# Fitting a nanobody to a helix of ribonuclease P protein

The surface this nanobody covers is mostly one helix near the C-terminus of the ribonuclease P protein component from Candidatus Kaiserbacteria, together with the edge of a neighbouring loop. Alanines lie among charged residues along the helix, offering small nonpolar patches with polar borders.

Target sequence: MTRDVRLKRADVAAFGRPSKRFHGALFSLSVAPLPPVRQWAYACIVSKRVAGKATHRNRIKRRCREAARRSLKEFPPQKPAALVFRAKEAAGEATFADIDADVRALVDKIARTGYNLSQ

Starting nanobody, a 115-residue VHH: QVQLQESGGGLVQAGGSLRLSCAVSGITFSRLALYWYRQAPGKQRELVAIILSIGLTDYADSAKGRFTISRDNTKNTVYLQMDNLKPEDTAVYYCNALSDYGSYWGQGTQVTVSS

The predicted pose of the binder on its target:
């Protein structure tokens, strides 16, 4: 995936409280509006509580980002959206198939509910 | 070749129960993540439940408290127990499996809930 679809860390912090939050088995997902110059952007966050070794955290991040890329192509959001996936502790033990499945289910849910970010 | 075969659908009275099964062959079942989806006429397919290879589950809000997904790795089968069924649960139910290499779908089983 290209860097132009990733949210920078500063952009993630600027969301503060997300306008809508969804929970999967391995990740929580925060969704915010995105300017319409692109249909989506995403970030995957993995803390030390999920995996102590940086190499392990980076592997989880890469699996999450790949899953998000595939899932957003399959289930594009109805409105431009920024998506922040935050790994839960269970993600540290997950297979790629499990990560992909959880991320896909979250993205599918966003695409179908027509979430309202203005609250 | 990977095959998913759903069964257990049918006609049931509102308030009743059904148990759907999906038998999977041609792939290592224990590594799969498994979903149940449903699609009512004229509506988009929607996620009902997911069970991960590590056994963790999640449900759509419409299914929580009424439906239970489970798996039996010795029988290569994923189940959906559906209790307190309502007419709005009427749909074709699809089994979906996700591996490291791809996604596989069953042909679906019809569930019809009469009032």

Numbering runs sequentially along each chain, not by an antibody scheme. At the outset, binder Y35, I50 and L98 gather around target A101, while CDR2 hydrogen-bonds to target D98. Nothing here is measured: the structures are computed, and every effect on binding is a judgment drawn from a structure prediction model's assessment of the interface. Each candidate is made from, and compared with, the current lead.

## S53Y

Binder S53, in CDR2, hydrogen-bonds to target D98 through both backbone and hydroxyl. With tyrosine here, the model finds binding far less likely and cannot place the nanobody reliably. The ring probably carries the hydroxyl too far out to reproduce serine's bond.

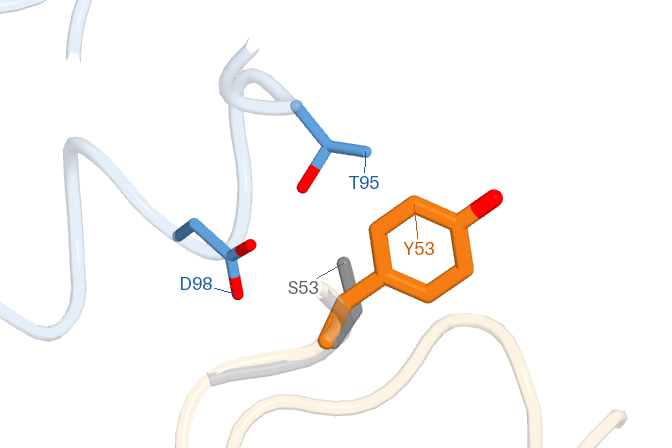
S53Y beside target T95 and D98, with the old side chain gray, the new one orange and target residues blue. Each close-up shows one of several predicted models, with close polar atoms joined by dashes; a bond that most other predictions lack is treated as absent in the text.

## L52I and L56S

Both leucines belong to CDR2: L52 rests against target L26 and D98, and L56 against target A25. This candidate is predicted to be less likely to bind, and its docking is uncertain. Changing one leucine's branching and shortening the other may loosen the nonpolar contact with the target loop.

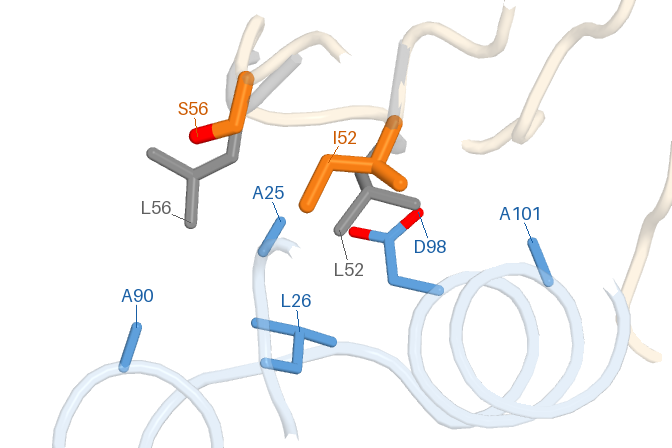
L52I and L56S with target A25, L26, A90, D98 and A101.

## R31W and S103D

R31 in CDR1 only grazes target T95 and A97, and S103 in CDR3 has no consistent partner. Predicted binding becomes much less likely. No dependable complex emerges, and the sparse original contacts do not explain the loss.

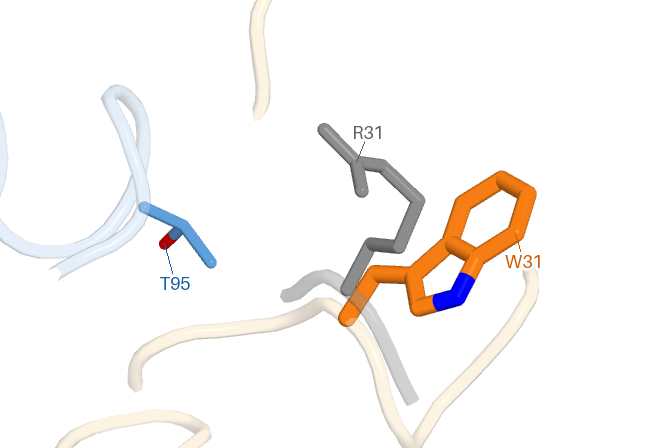
R31W near target T95.

## S53K

Lysine replaces the CDR2 serine that hydrogen-bonds to target D98. By the model, the candidate is far less likely to bind, with no settled position on the target. Opposite charge is apparently no substitute for a short hydrogen-bond donor in the right place.

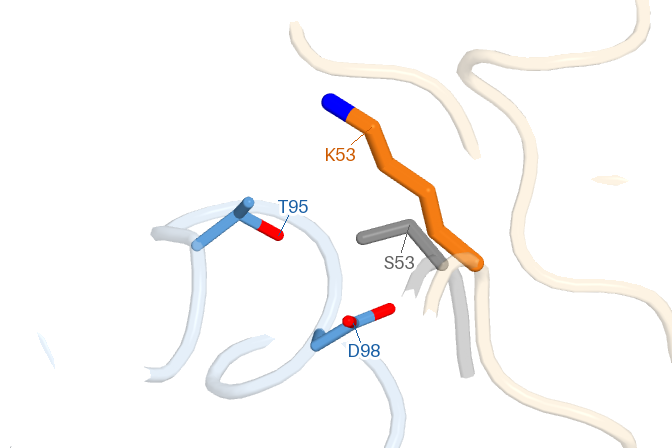
S53K alongside target T95 and D98.

## L98I

In CDR3, L98 lies against target D100 and A101. Isoleucine makes binding more likely in the model, and this candidate replaces the starting design as the current lead. I98 keeps target A101 and trades D100 for A97, plausibly because a pair of alanine methyl groups suits an aliphatic side chain.

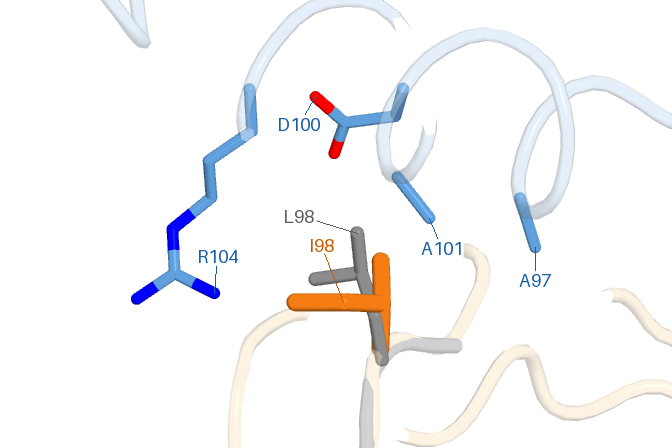
L98I among target A97, D100, A101 and R104.

## L52H and D100W

Binder L52 contacts target L26 and D98, while the binder's own D100, in CDR3, brushes target F96 and A97. Together the mutations leave binding much less likely, and the model finds no convincing arrangement. Histidine may be too polar or tryptophan too bulky; their effects cannot be separated.

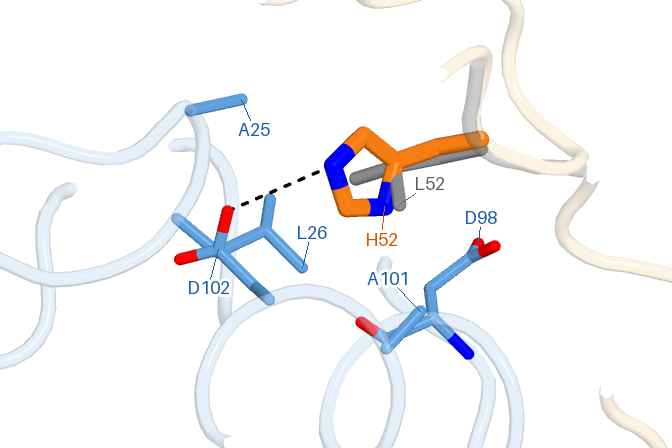
L52H with target A25, L26, D98, A101 and D102.

## L52M

Here the CDR2 leucine touching target L26 and D98 becomes methionine. The predicted chance of binding falls steeply. With no reliable structure to inspect, one can only suggest that, in this lead's orientation, a longer, flexible chain fits beside target L26 less well.

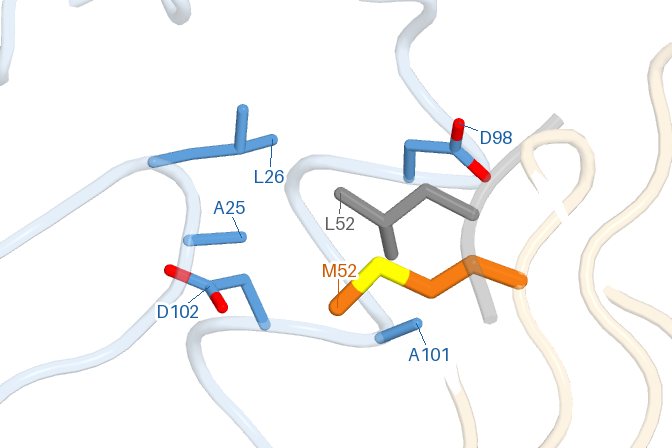
L52M near target A25, L26, D98, A101 and D102.

## D58Y and I98F

D58 in CDR2 skims target H23, G24, A25 and K109, and binder I98 covers target A97 and A101. The model rates this candidate more likely to bind, so both mutations enter the current lead.

Y58 lies along target A105, D108 and K109 and hydrogen-bonds to D108. F98 reaches target R70, F96, A97 and D100. The nanobody also shifts: its A33 meets target A97, Y35 bonds to target D100, and Y37 touches target F75. In exchange, binder R45 loses its backbone bond to target R112, L47 leaves A105, and L52 leaves L26. The new rings probably brace opposite ends of the helix, though neither can be credited alone.

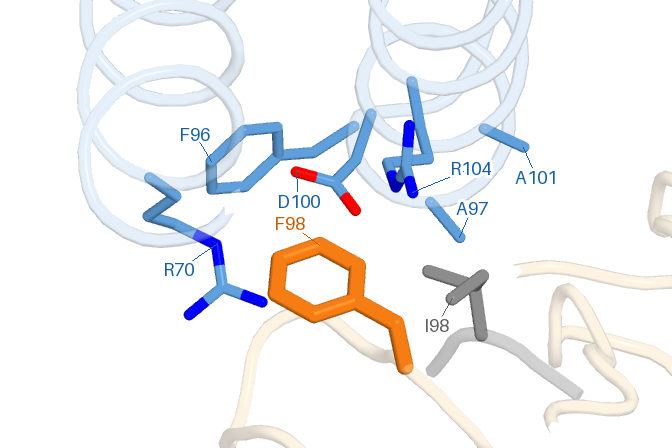
I98F among target R70, F96, A97, D100, A101 and R104.

## Y35G and F98L

Y35 in CDR1 presses against target A101 and R104 and hydrogen-bonds to target D100 and the A101 backbone. Binder F98 occupies the patch between target R70 and F96. Without these rings, binding is judged far less likely by the model.

G35 makes no lasting contact, and L98 sits on target D100 and A101. The nanobody moves, recovering some starting contacts while its Y37 loses target F75 and R104. The two aromatics seem to help hold the newer orientation.

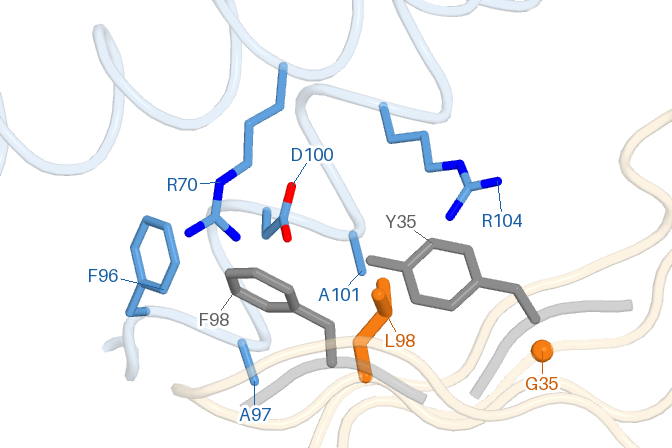
Y35G and F98L with target R70, F96, A97, D100, A101 and R104.

## A33K

A33 in CDR1 sits directly against target A97. Lysine gives a candidate much less likely to bind, by the model, and no trustworthy docking. A close alanine-to-alanine contact probably leaves no room for a long, charged chain.

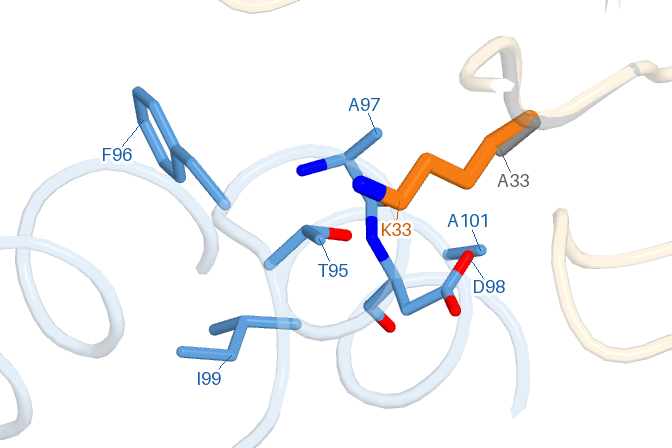
A33K laid onto the earlier design's pose, beside target T95 through I99 and A101.

## Y58M and F98K

Binder Y58 spans target A105, D108 and K109, while F98 contacts target R70, F96, A97 and D100. The modelled likelihood of binding drops sharply, and the placement becomes unreliable. Methionine cannot donate tyrosine's hydrogen bond, and lysine would bring positive charge near target R70; either could contribute.

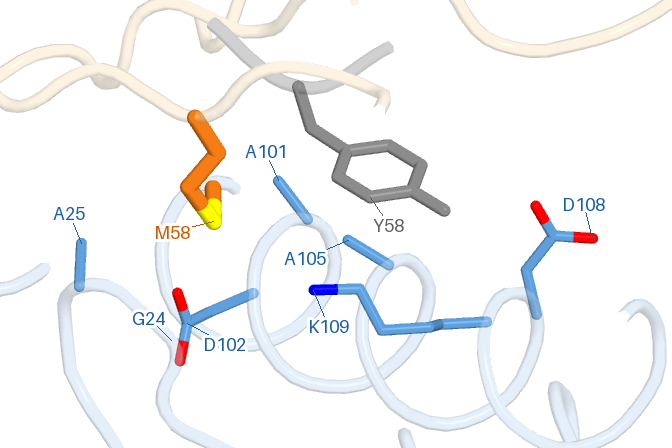
Y58M with target residues including A105, D108 and K109.

## Y35I and I50V

Binder Y35 bonds to target D100 and the A101 backbone, and I50 in CDR2 covers target A101, R104 and A105. This pair is less likely to bind, according to the model.

I35 retains only packing against target A101, and V50 scarcely reaches A105. As the nanobody shifts, its F98 loses target R70 and F96, and its R45 approaches the like-charged target R104. The smaller side chains probably underfill the centre of the interface.

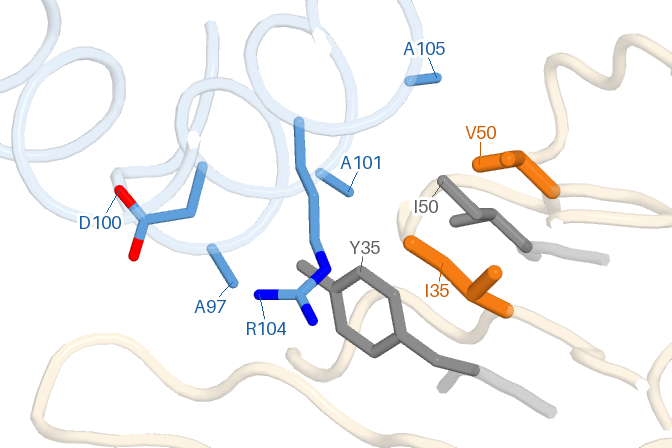
Y35I and I50V facing target A97, D100, A101, R104 and A105.

## I50L and F98W

Binder I50 sits over target A101, R104 and A105, and F98 beside target R70 and F96. Both mutations preserve chemical class, yet the model considers binding far less likely and offers no firm complex. Shape may matter closely at one or both sites, with altered branching or a larger ring spoiling the fit.

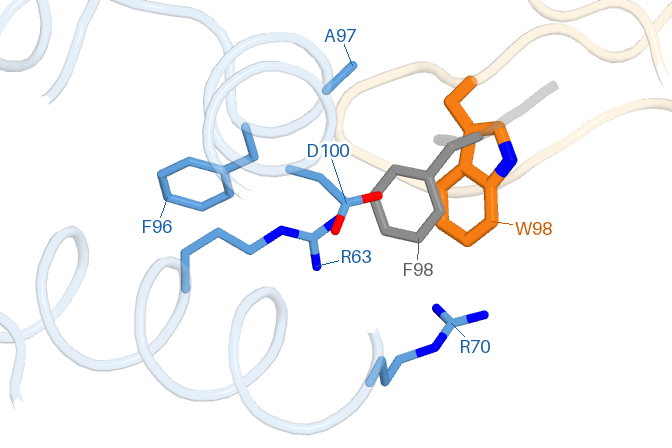
F98W near target R63, R70, F96, A97 and D100.

## D100H

Binder D100 makes only glancing contact with target F96 and A97. Histidine makes predicted binding much less likely and leaves the docking unresolved. Those light contacts do not explain it, although losing a negative charge near target R63 might.

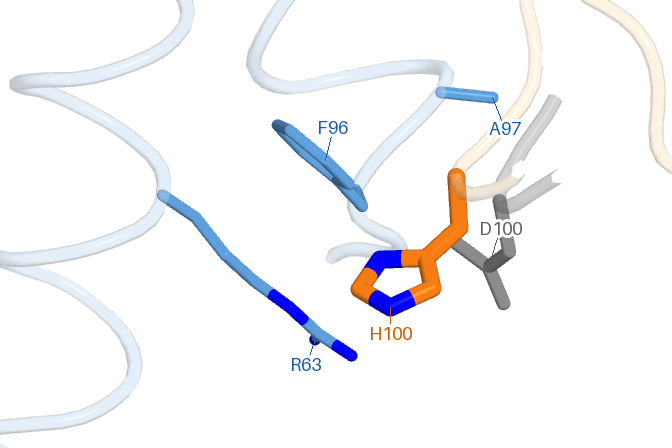
D100H laid onto the earlier design's pose, with target R63, F96 and A97.

## L52V

In the current lead, binder L52 touches target D98 and A101. The valine candidate comes out far less likely to bind in the model. V52 keeps D98 but loses A101, suggesting that this position needs enough length to span a turn of the helix.

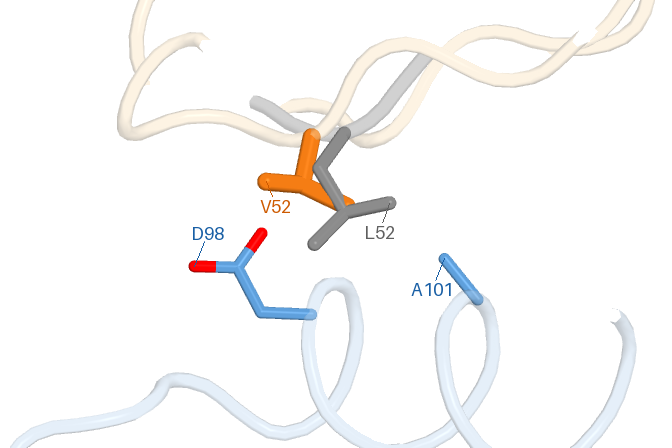
L52V beside target D98 and A101.

## L52M and S53T

These CDR2 neighbours share target D98: L52 leans on it and on A101, while S53 hydrogen-bonds to it. The model favours the pair as more likely to bind, and it becomes the current lead.

M52 extends the contact to target D102. T53 preserves serine's hydrogen bonds and adds packing against D98, presumably through its methyl group. Elsewhere, binder D100 gains a salt bridge to target R63. Since L52M alone fares badly in an earlier lead, methionine's fit probably depends on the shifted orientation, the adjacent threonine, or both.

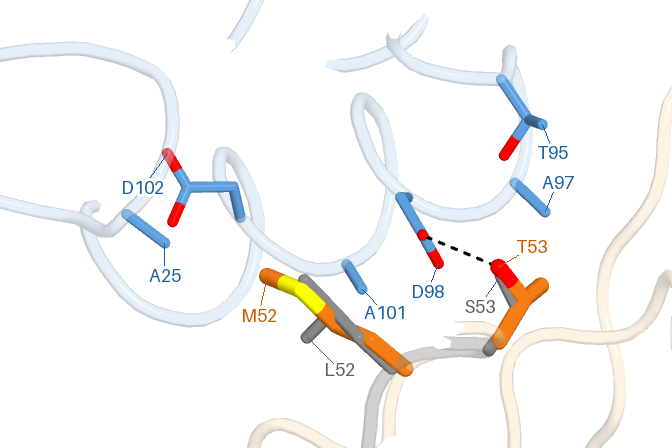
L52M and S53T with target A25, T95, A97, D98, A101 and D102.

## T53N and Y58R

Binder T53 grips target D98, while Y58 bonds to target D108 and lies against A105 and K109. Binding is far less likely for this candidate, by the model.

N53 keeps only the backbone bond, and R58 just skirts target G24 and A25. Binder I54 and N96 gain contacts, but I50 loses target R104 and the salt bridge to target R63 disappears. Weakened holds on both target D98 and D108 probably contribute, and arginine may also be repelled by target K109.

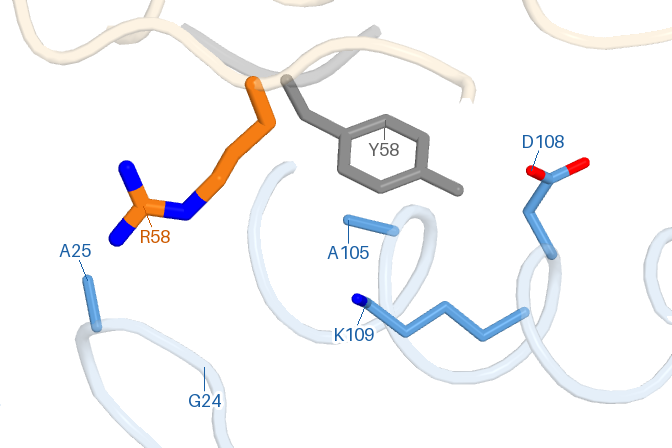
Y58R with target G24, A25, A105, D108 and K109.

## The resulting design: L52M, S53T, D58Y and L98F

The best design overall is the lead produced by L52M and S53T, which also carries Y58 and F98. Its interface is confidently predicted, and the model finds it far more likely to bind than the start.

Final sequence: QVQLQESGGGLVQAGGSLRLSCAVSGITFSRLALYWYRQAPGKQRELVAIIMTIGLTYYADSAKGRFTISRDNTKNTVYLQMDNLKPEDTAVYYCNAFSDYGSYWGQGTQVTVSS

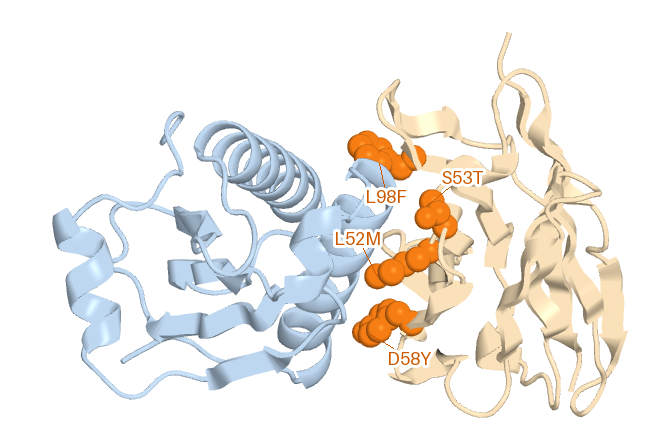
The whole final complex, with the target pale blue, the binder pale orange and side chains that differ from the start as orange spheres.

## What this target wants from a binder

The predictions favour close coverage of the target helix from F96 to R112, with an aromatic ring toward each end. Phenylalanine at binder position 98 suits the patch by target R70 and F96, and tyrosine at 58 combines packing with a hydrogen bond to target D108. Between them, binder Y35 and I50 cover target A101 and R104, while a small residue at 33 accommodates target A97.

At target D98, the preference is for serine or threonine at binder position 53. Position 52 needs a nonpolar chain with reach: leucine, or methionine in the final setting. Around the rim, complementary charges pair binder D100 with target R63, and framework R45 and E46 with target E74 and R112, respectively. Framework Y37 and L47 add contacts around target R104.

The predictions discourage long or bulky residues at binder position 53, lysine at 33, valine at 52 and histidine at 100. Replacing the rings at 35, 58 or 98, or the isoleucine at 50, also looks unfavourable, though that evidence comes from paired mutations.